Redesigning a minibinder for DsdC

The target is the DNA-binding transcriptional regulator DsdC from Enterobacterales, possibly just one domain of it.

Target sequence: MEPLREIRNRLLNGWQLSKMHTFEVAARHQSFALAAEELSLSPSAVSHRINQLEEELGIQLFVRSHRKVELTHEGKRVYWALKSSLDTLNQEILDIKIRSYRER

Starting minibinder: SMSPQARRDQAELKRVQRRAMRNFVAFLASPEYKGLSPKEKARRFKEKQEEFVDALLEVLEPRPKLAEAFLAALDRDDAMN

All structures and binding effects described here are computed, and none is measured.

What happens if the binder changes methionine 21 to histidine, lysine 39 to tyrosine and phenylalanine 70 to isoleucine? Met21, in helix 1, nestles among the target's Gln16, Leu53, Glu56 and Leu57. Lys39 in helix 3 has no lasting contact, and Phe70 in helix 4 rests on the target's Ile7 and Leu11. The variant scores far below the starting design, which remains the reference. No reliable bound structure emerges, but disturbing two nonpolar contacts at once is a plausible cause.

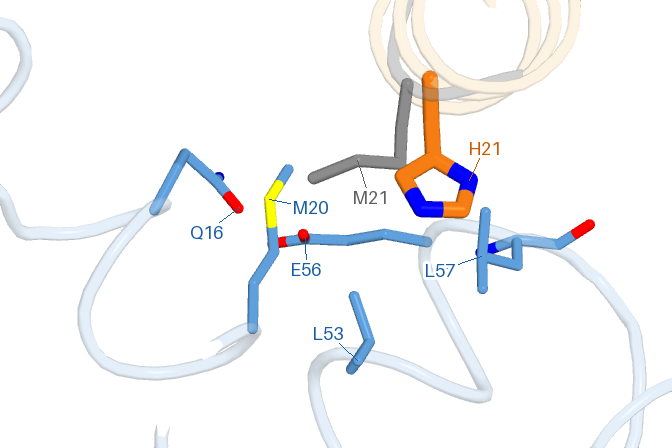
Methionine 21 to histidine, overlaid on the earlier pose near the target's Gln16, Leu53 and Leu57, with the old side chain gray, the new one orange and target residues blue. The close-ups each come from a single predicted structure, whose polar contacts are dashed; the text goes by what most predictions agree on, which may be fewer bonds.

How about proline 38 to glutamate with aspartate 77 to methionine? Pro38 in helix 3 only grazes the target's Thr88, while Asp77 in helix 4 hydrogen bonds to the target's His48 and Gln52. This variant is predicted to bind worse and is set aside. Its placement is uncertain, though methionine's side chain could not replace those hydrogen bonds.

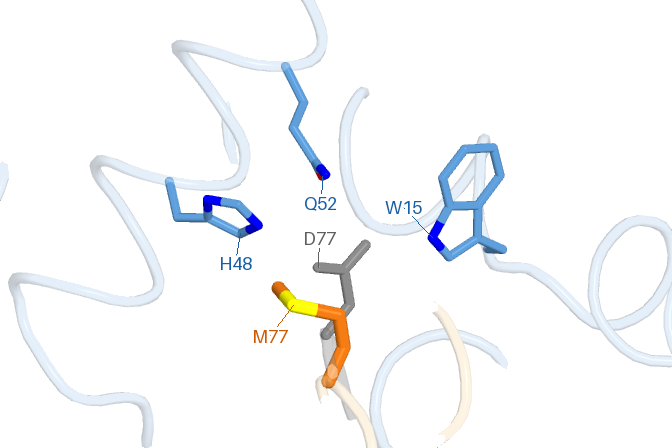
Aspartate 77 to methionine, overlaid on the earlier pose beside the target's Trp15, His48 and Gln52.

What do glutamine 17 to arginine, leucine 71 to phenylalanine and aspartate 75 to glutamate do? Gln17 in helix 1 hydrogen bonds to the target's Glu56. In helix 4, Leu71 lies against the target's Glu6 and Ile7, and Asp75 forms a salt bridge with its Arg10. The variant is inferior by the score, so the reference stays. There is no dependable pose to explain why, although all three replacements are larger and may fit poorly.

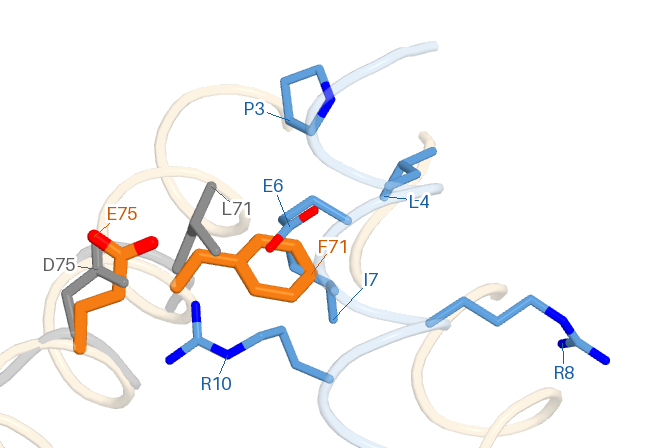
Leucine 71 to phenylalanine and aspartate 75 to glutamate, overlaid on the earlier pose near the target's Glu6, Ile7 and Arg10.

What comes of arginine 18 to leucine and arginine 22 to methionine? These helix 1 arginines hydrogen bond to the target's backbone, at Glu55 and Leu57 respectively. The pair is expected to hurt and is dropped. The modelled complex is unreliable, but neither new side chain can donate a hydrogen bond, and both give up positive charge near an acidic patch.

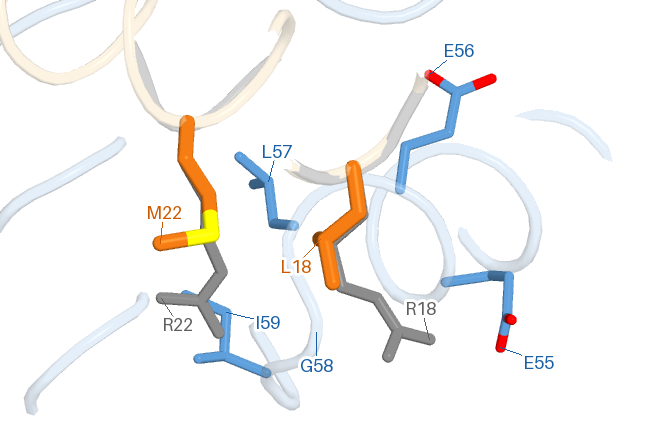
Arginine 18 to leucine and arginine 22 to methionine, overlaid on the earlier pose by the target's Glu55, Glu56 and Leu57.

Does it matter if alanine 29 goes to glycine and lysine 34 to glutamine? Ala29 in helix 1 brushes the target's Ala81, and Lys34 in helix 2 has no regular partner. The variant scores above the reference and takes its place. Gln34 hydrogen bonds to the target's Ser84, Gly29 remains marginal, and the binder's Val25 picks up the target's Val78. The new bond may help, though the two mutations are not tested apart.

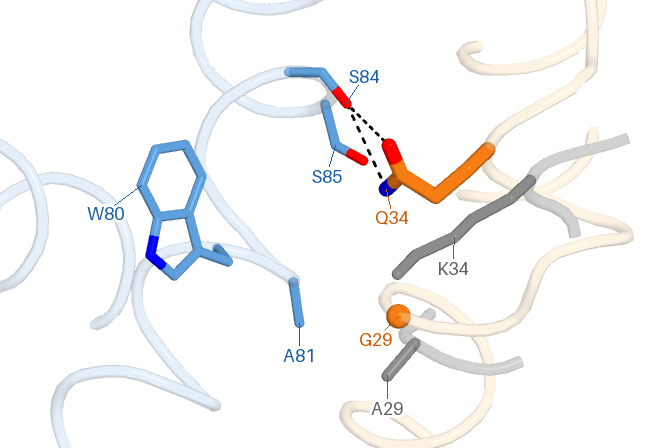
Lysine 34 to glutamine and alanine 29 to glycine, with the target's Ala81, Ser84 and Ser85.

How does the binder take lysine 14 to alanine, valine 25 to glutamine and phenylalanine 70 to tyrosine? In helix 1, Lys14 pairs with the target's Glu55, and Val25 touches its Leu57 and Val78. Phe70 still covers the target's Ile7 and Leu11. The variant is predicted to bind far more weakly and is discarded. No trustworthy pose results, but it removes a salt bridge and puts polar groups into two greasy sites, where shedding water is probably costly.

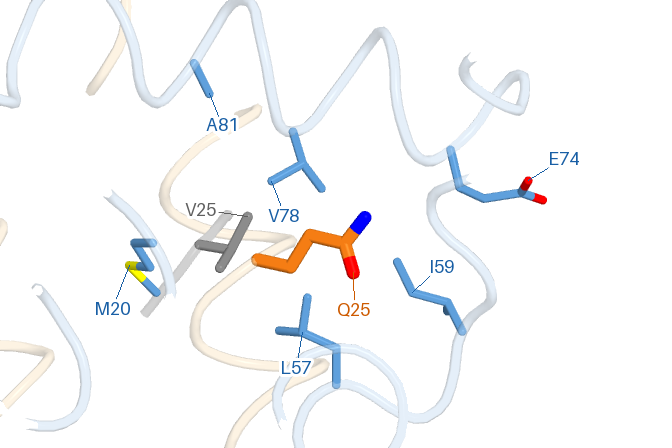
Valine 25 to glutamine, with the target's Met20, Leu57 and Val78.

And lysine 14 to arginine with valine 25 to tryptophan? The same contacts are at stake, the target's Glu55 for Lys14 and its Leu57 and Val78 for Val25. This variant scores below the reference, which stands. Arg14 keeps the salt bridge, and Trp25 adds the target's Met20 and Leu82, but the binder's Met21 loses touch with that Met20. The large ring may crowd its neighbor, so extra contact need not mean a better fit.

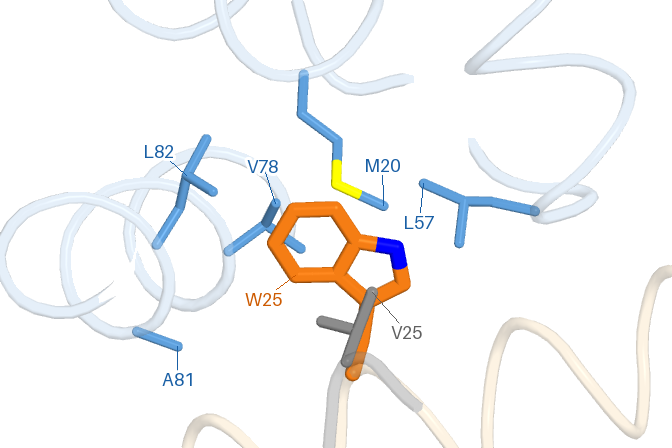
Valine 25 to tryptophan among the target's Met20, Leu57, Val78 and Leu82.

What about three neighbors in helix 3, phenylalanine 52 to glutamine, valine 53 to alanine and aspartate 54 to asparagine? Phe52 leans on the target's Gln16, Val53 on its Arg8, Leu11 and Leu12, and Asp54 forms a salt bridge with that Arg8. The variant is predicted to bind better and becomes the reference. The binder's Gln52 now hydrogen bonds to Gln16, Ala53 keeps both leucines, and Asn54 has no stable partner. The binder's Leu56 reaches the target's Leu11, and its Arg18 takes over the Glu55 salt bridge from Lys14. A polar partner for Gln16 and a closer seating of the helix may outweigh the lost charge pair.

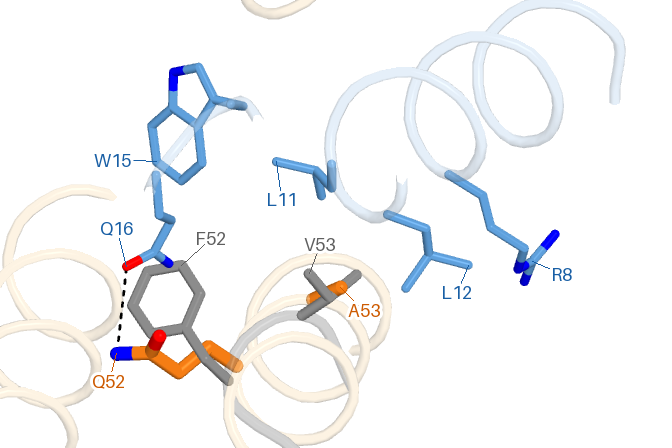
Valine 53 to alanine and phenylalanine 52 to glutamine, with the target's Arg8, Leu11, Leu12 and Gln16.

Where do alanine 42 to tyrosine and aspartate 75 to arginine lead? Ala42 in helix 3 makes no consistent contact, while Asp75 pairs with the target's Arg10. The variant is inferior by the score and is not kept. Tyr42 reaches the target's Leu89 and Glu92. Arg75 finds the target's Glu6 but sits close to the positive Arg10, and that repulsion may cancel anything the tyrosine offers.

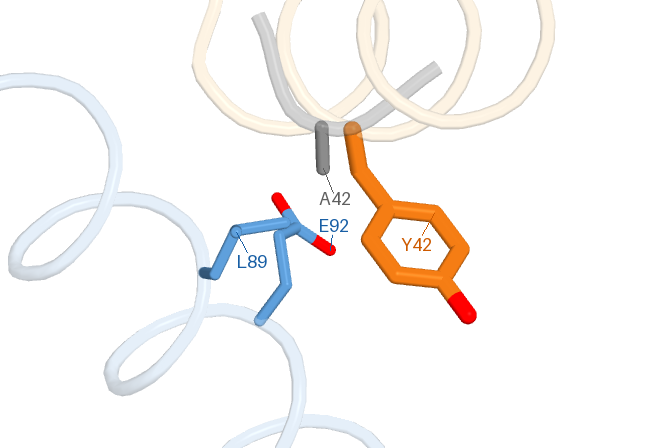
Alanine 42 to tyrosine, with the target's Leu89 and Glu92.

What is the effect of glutamine 17 to methionine, alanine 67 to methionine and leucine 71 to tyrosine? Gln17 now only skims the target's Trp15 and Glu56. In helix 4, Ala67 grazes the target's Leu4 and Ile7, and Leu71 lies on its Pro3, Glu6 and Ile7. The variant is predicted to bind more weakly, leaving the reference in place. Met17 meets Trp15, Met67 and Tyr71 both press on Ile7, and Tyr71 hydrogen bonds to the Pro3 backbone. The binder's Leu60 loses Ile7, however, which suggests crowding there.

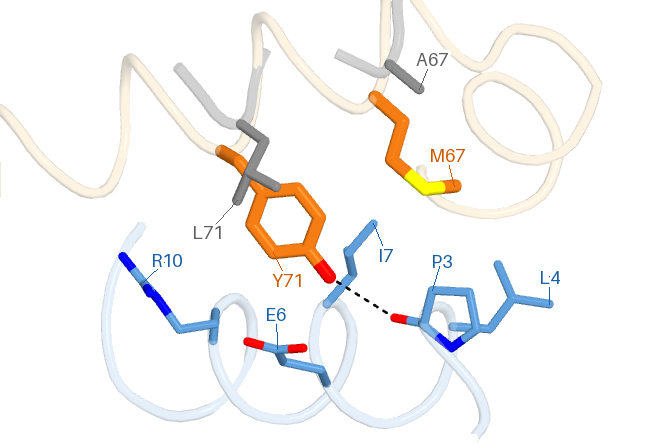
Leucine 71 to tyrosine and alanine 67 to methionine, near the target's Pro3, Leu4, Glu6 and Ile7.

How do phenylalanine 24 to tyrosine, lysine 41 to arginine and leucine 60 to isoleucine fare? Phe24 in helix 1 touches the target's Met20. In helix 3, Lys41 hydrogen bonds to the target's Ser84, and Leu60 contacts its Ile7. The variant scores below the reference and goes no further. Tyr24 adds the target's Gln16 and Ile60 keeps Ile7, but Arg41 loses the hydrogen bond and the binder's Gln52 packs less against Gln16. Either loss could contribute.

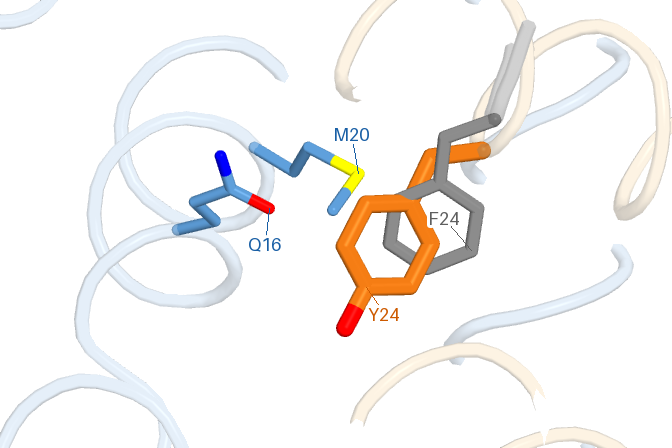
Phenylalanine 24 to tyrosine, with the target's Gln16 and Met20.

What does aspartate 77 to methionine do alone? Asp77 still hydrogen bonds to the target's His48 and Gln52. The mutation is expected to hurt, so the aspartate stays. Met77 settles against the target's Trp15 and His48, but this nonpolar contact apparently does not repay the lost hydrogen bonds.

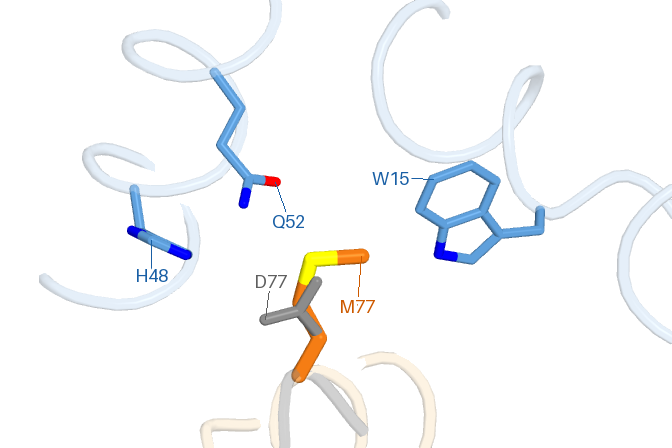
Aspartate 77 to methionine, with the target's Trp15, His48 and Gln52.

What if the binder's tail changes leucine 74 to phenylalanine, aspartate 78 to leucine and asparagine 81 to isoleucine? In helix 4, Leu74 rests on the target's Arg10 and Trp15, and Asp78 pairs with that Arg10. The terminal Asn81 touches the target's Leu41 and hydrogen bonds to its Arg49. The variant is predicted to bind worse and is dropped. Phe74 and Ile81 keep their packing, but the salt bridge and the Arg49 bond vanish, as do both bonds from the binder's Asp77. This end seems to rely on a polar network.

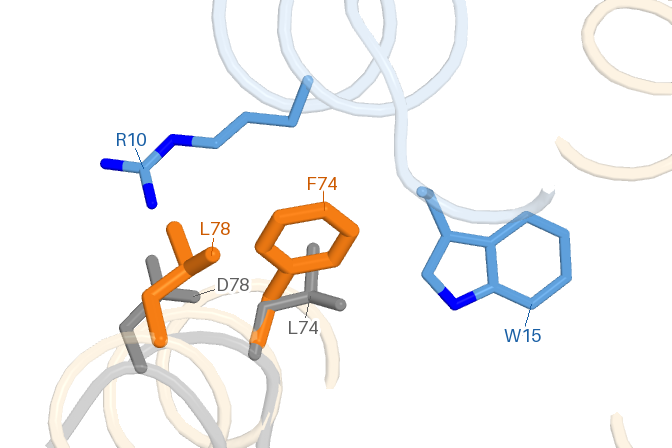
Leucine 74 to phenylalanine and aspartate 78 to leucine, with the target's Arg10 and Trp15.

What follows from arginine 22 to tyrosine, phenylalanine 24 to tyrosine and glutamine 52 to leucine? Arg22 hydrogen bonds to the target's backbone at Glu56 and Leu57, Phe24 touches its Met20, and the binder's Gln52 bonds to its Gln16. The variant is far inferior by the score, and the reference holds. Tyr24 stays on Met20, but Tyr22 hardly reaches the target, and Leu52 lies on Gln16 without bonding. Losing hydrogen bonds at two sites is the likely cost.

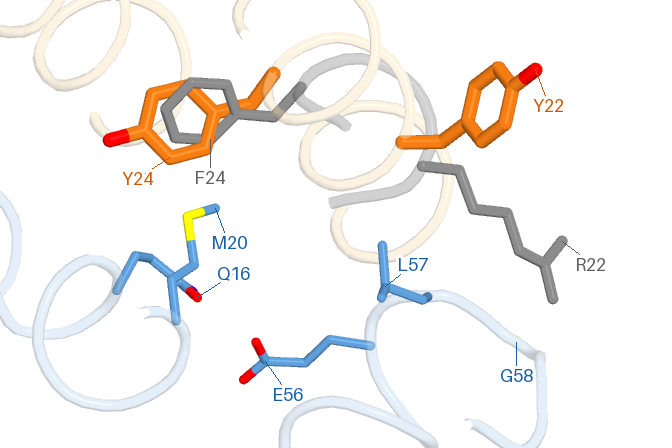
Arginine 22 to tyrosine and phenylalanine 24 to tyrosine, near the target's Gln16, Met20, Glu56 and Leu57.

How about glutamine 17 to leucine, phenylalanine 24 to methionine and alanine 42 to tyrosine? Gln17 brushes the target's Trp15 and Glu56, Phe24 sits on its Met20, and Ala42 has no steady partner. The variant is predicted to bind more tightly and is the new reference. Leu17 lies against Trp15, Met24 spans the target's Gln16 and Met20, and Tyr42 covers its Glu92, Ile93 and Ile96. The binder's Leu28 also gains the target's Met20 and Leu82. Broader nonpolar contact probably helps, and this time Tyr42 comes without Arg75, though no single mutation can be credited.

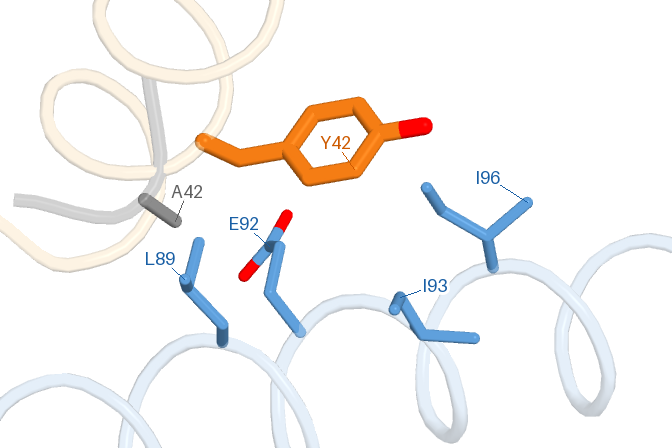
Alanine 42 to tyrosine, with the target's Leu89, Glu92, Ile93 and Ile96.

What happens with leucine 17 to methionine, leucine 28 to glutamine and phenylalanine 45 to tyrosine? The binder's Leu17 touches the target's Trp15, and Leu28 in helix 1 sits on the target's Met20 and Leu82. Phe45 in helix 3 meets the target's Leu17 and Leu89. The variant scores far below the reference and is discarded. The new residues keep those partners, and Gln28 hydrogen bonds to the target's Ser85, but the binder's Met24 loses Met20 and its Gln52 loses the Gln16 bond. Burying an amide and a hydroxyl in this greasy patch is probably expensive.

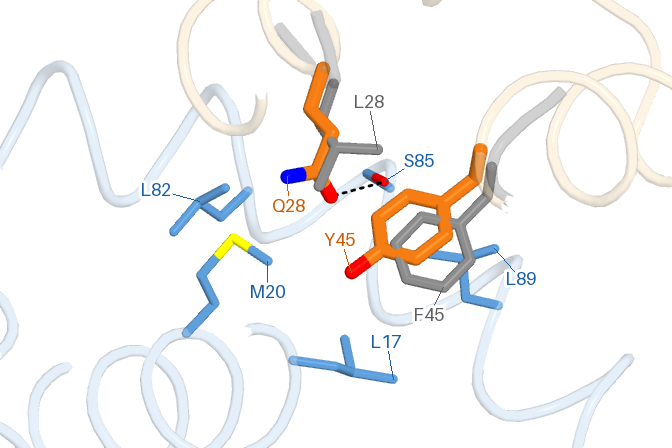
Leucine 28 to glutamine and phenylalanine 45 to tyrosine, among the target's Leu17, Met20, Leu82, Ser85 and Leu89.

How does aspartate 77 to methionine behave in the current reference? Asp77 again bonds to the target's His48 and Gln52. Here the mutation is predicted to bind far worse, and it is not kept. Met77 touches only the target's Trp15, and the binder's Asn81 loses its bond to the target's Arg49, suggesting that the aspartate steadies the whole tail.

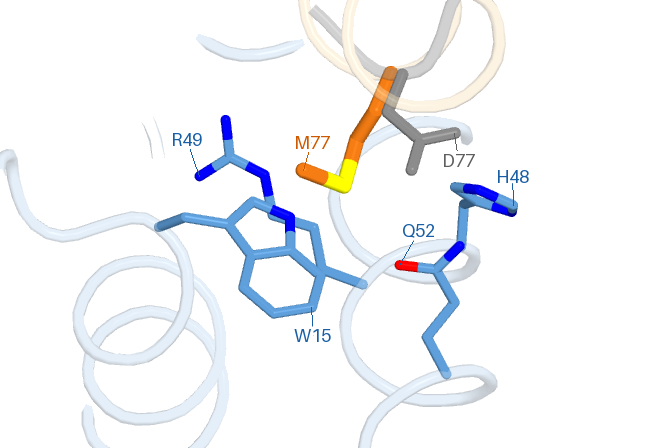
Aspartate 77 to methionine, with the target's Trp15, His48, Arg49 and Gln52.

What about phenylalanine 27 to tyrosine? This helix 1 residue has no persistent contact with the target. The variant is superior by the score and becomes the reference. Tyr27 makes no steady contact either, although the binder's Leu28 gains the target's Leu89. The effect may be indirect, and the contacts do not really explain it.

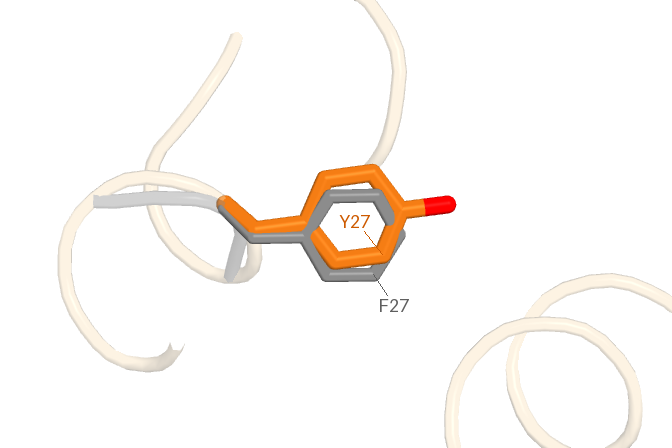
Phenylalanine 27 to tyrosine, with no target residue near enough to draw.

What does arginine 18 to proline do? Arg18 forms a salt bridge with the target's Glu55 and lies against its Glu56. The mutation is expected to hurt greatly, so the arginine stays. Pro18 still touches Glu56, but the salt bridge is gone and several helix 1 contacts shift. Proline lacks the backbone NH that a helix uses, so distortion probably adds to the loss of charge.

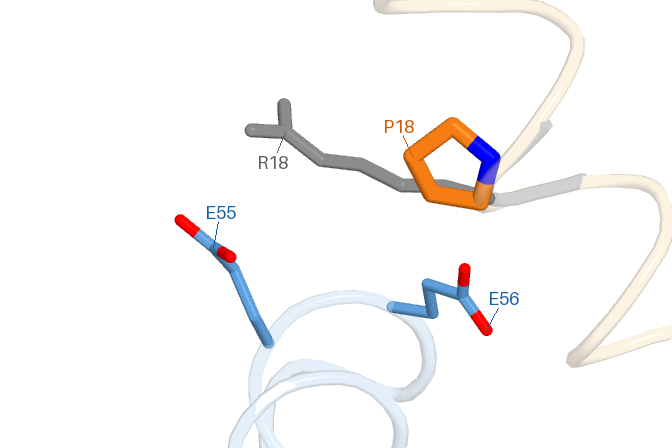
Arginine 18 to proline, with the target's Glu55 and Glu56.

The best design overall is the reference that introduced Tyr27, and it also carries Leu17, Met24, Gly29, Gln34, Tyr42, Gln52, Ala53 and Asn54. It scores far above the starting design, and its interface is predicted with confidence.

Final sequence: SMSPQARRDQAELKRVLRRAMRNMVAYLGSPEYQGLSPKEKYRRFKEKQEEQANALLEVLEPRPKLAEAFLAALDRDDAMN

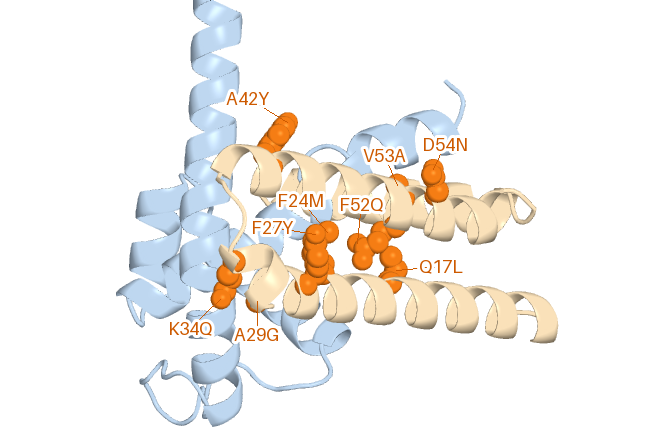
The final complex, with the target pale blue, the binder pale orange and side chains that differ from the start as orange spheres.

The predictions favor a binder that covers two greasy patches on DsdC. The binder's Met21, Met24, Val25, Leu28 and Phe45 cover the patch formed by the target's Leu17, Met20, Leu57, Leu82 and Leu89, flanked by the binder's Leu17 on Trp15 and Tyr42 on Ile93 and Ile96. The binder's Ala53, Leu56, Leu57, Leu60, Phe70 and Leu71 cover the target's Ile7 and Leu11. Both patches appear to want nonpolar side chains of well-matched size.

Around them, the predictions favor specific polar partners: arginines at binder positions 18 and 22 for the target's Glu55 and nearby backbone, glutamine at 52 for its Gln16, aspartates at 75 and 78 for its Arg10, and aspartate at 77 for its His48 and Gln52. Asp77 and Arg18 have the clearest support, since each is tested alone, while most other preferences are inferred from grouped mutations. The predictions argue against polar groups within the greasy patches, oversized rings at binder positions 25 and 71, positive charge beside the target's Arg10, proline within helix 1, and trading the tail's hydrogen bonds for nonpolar contact.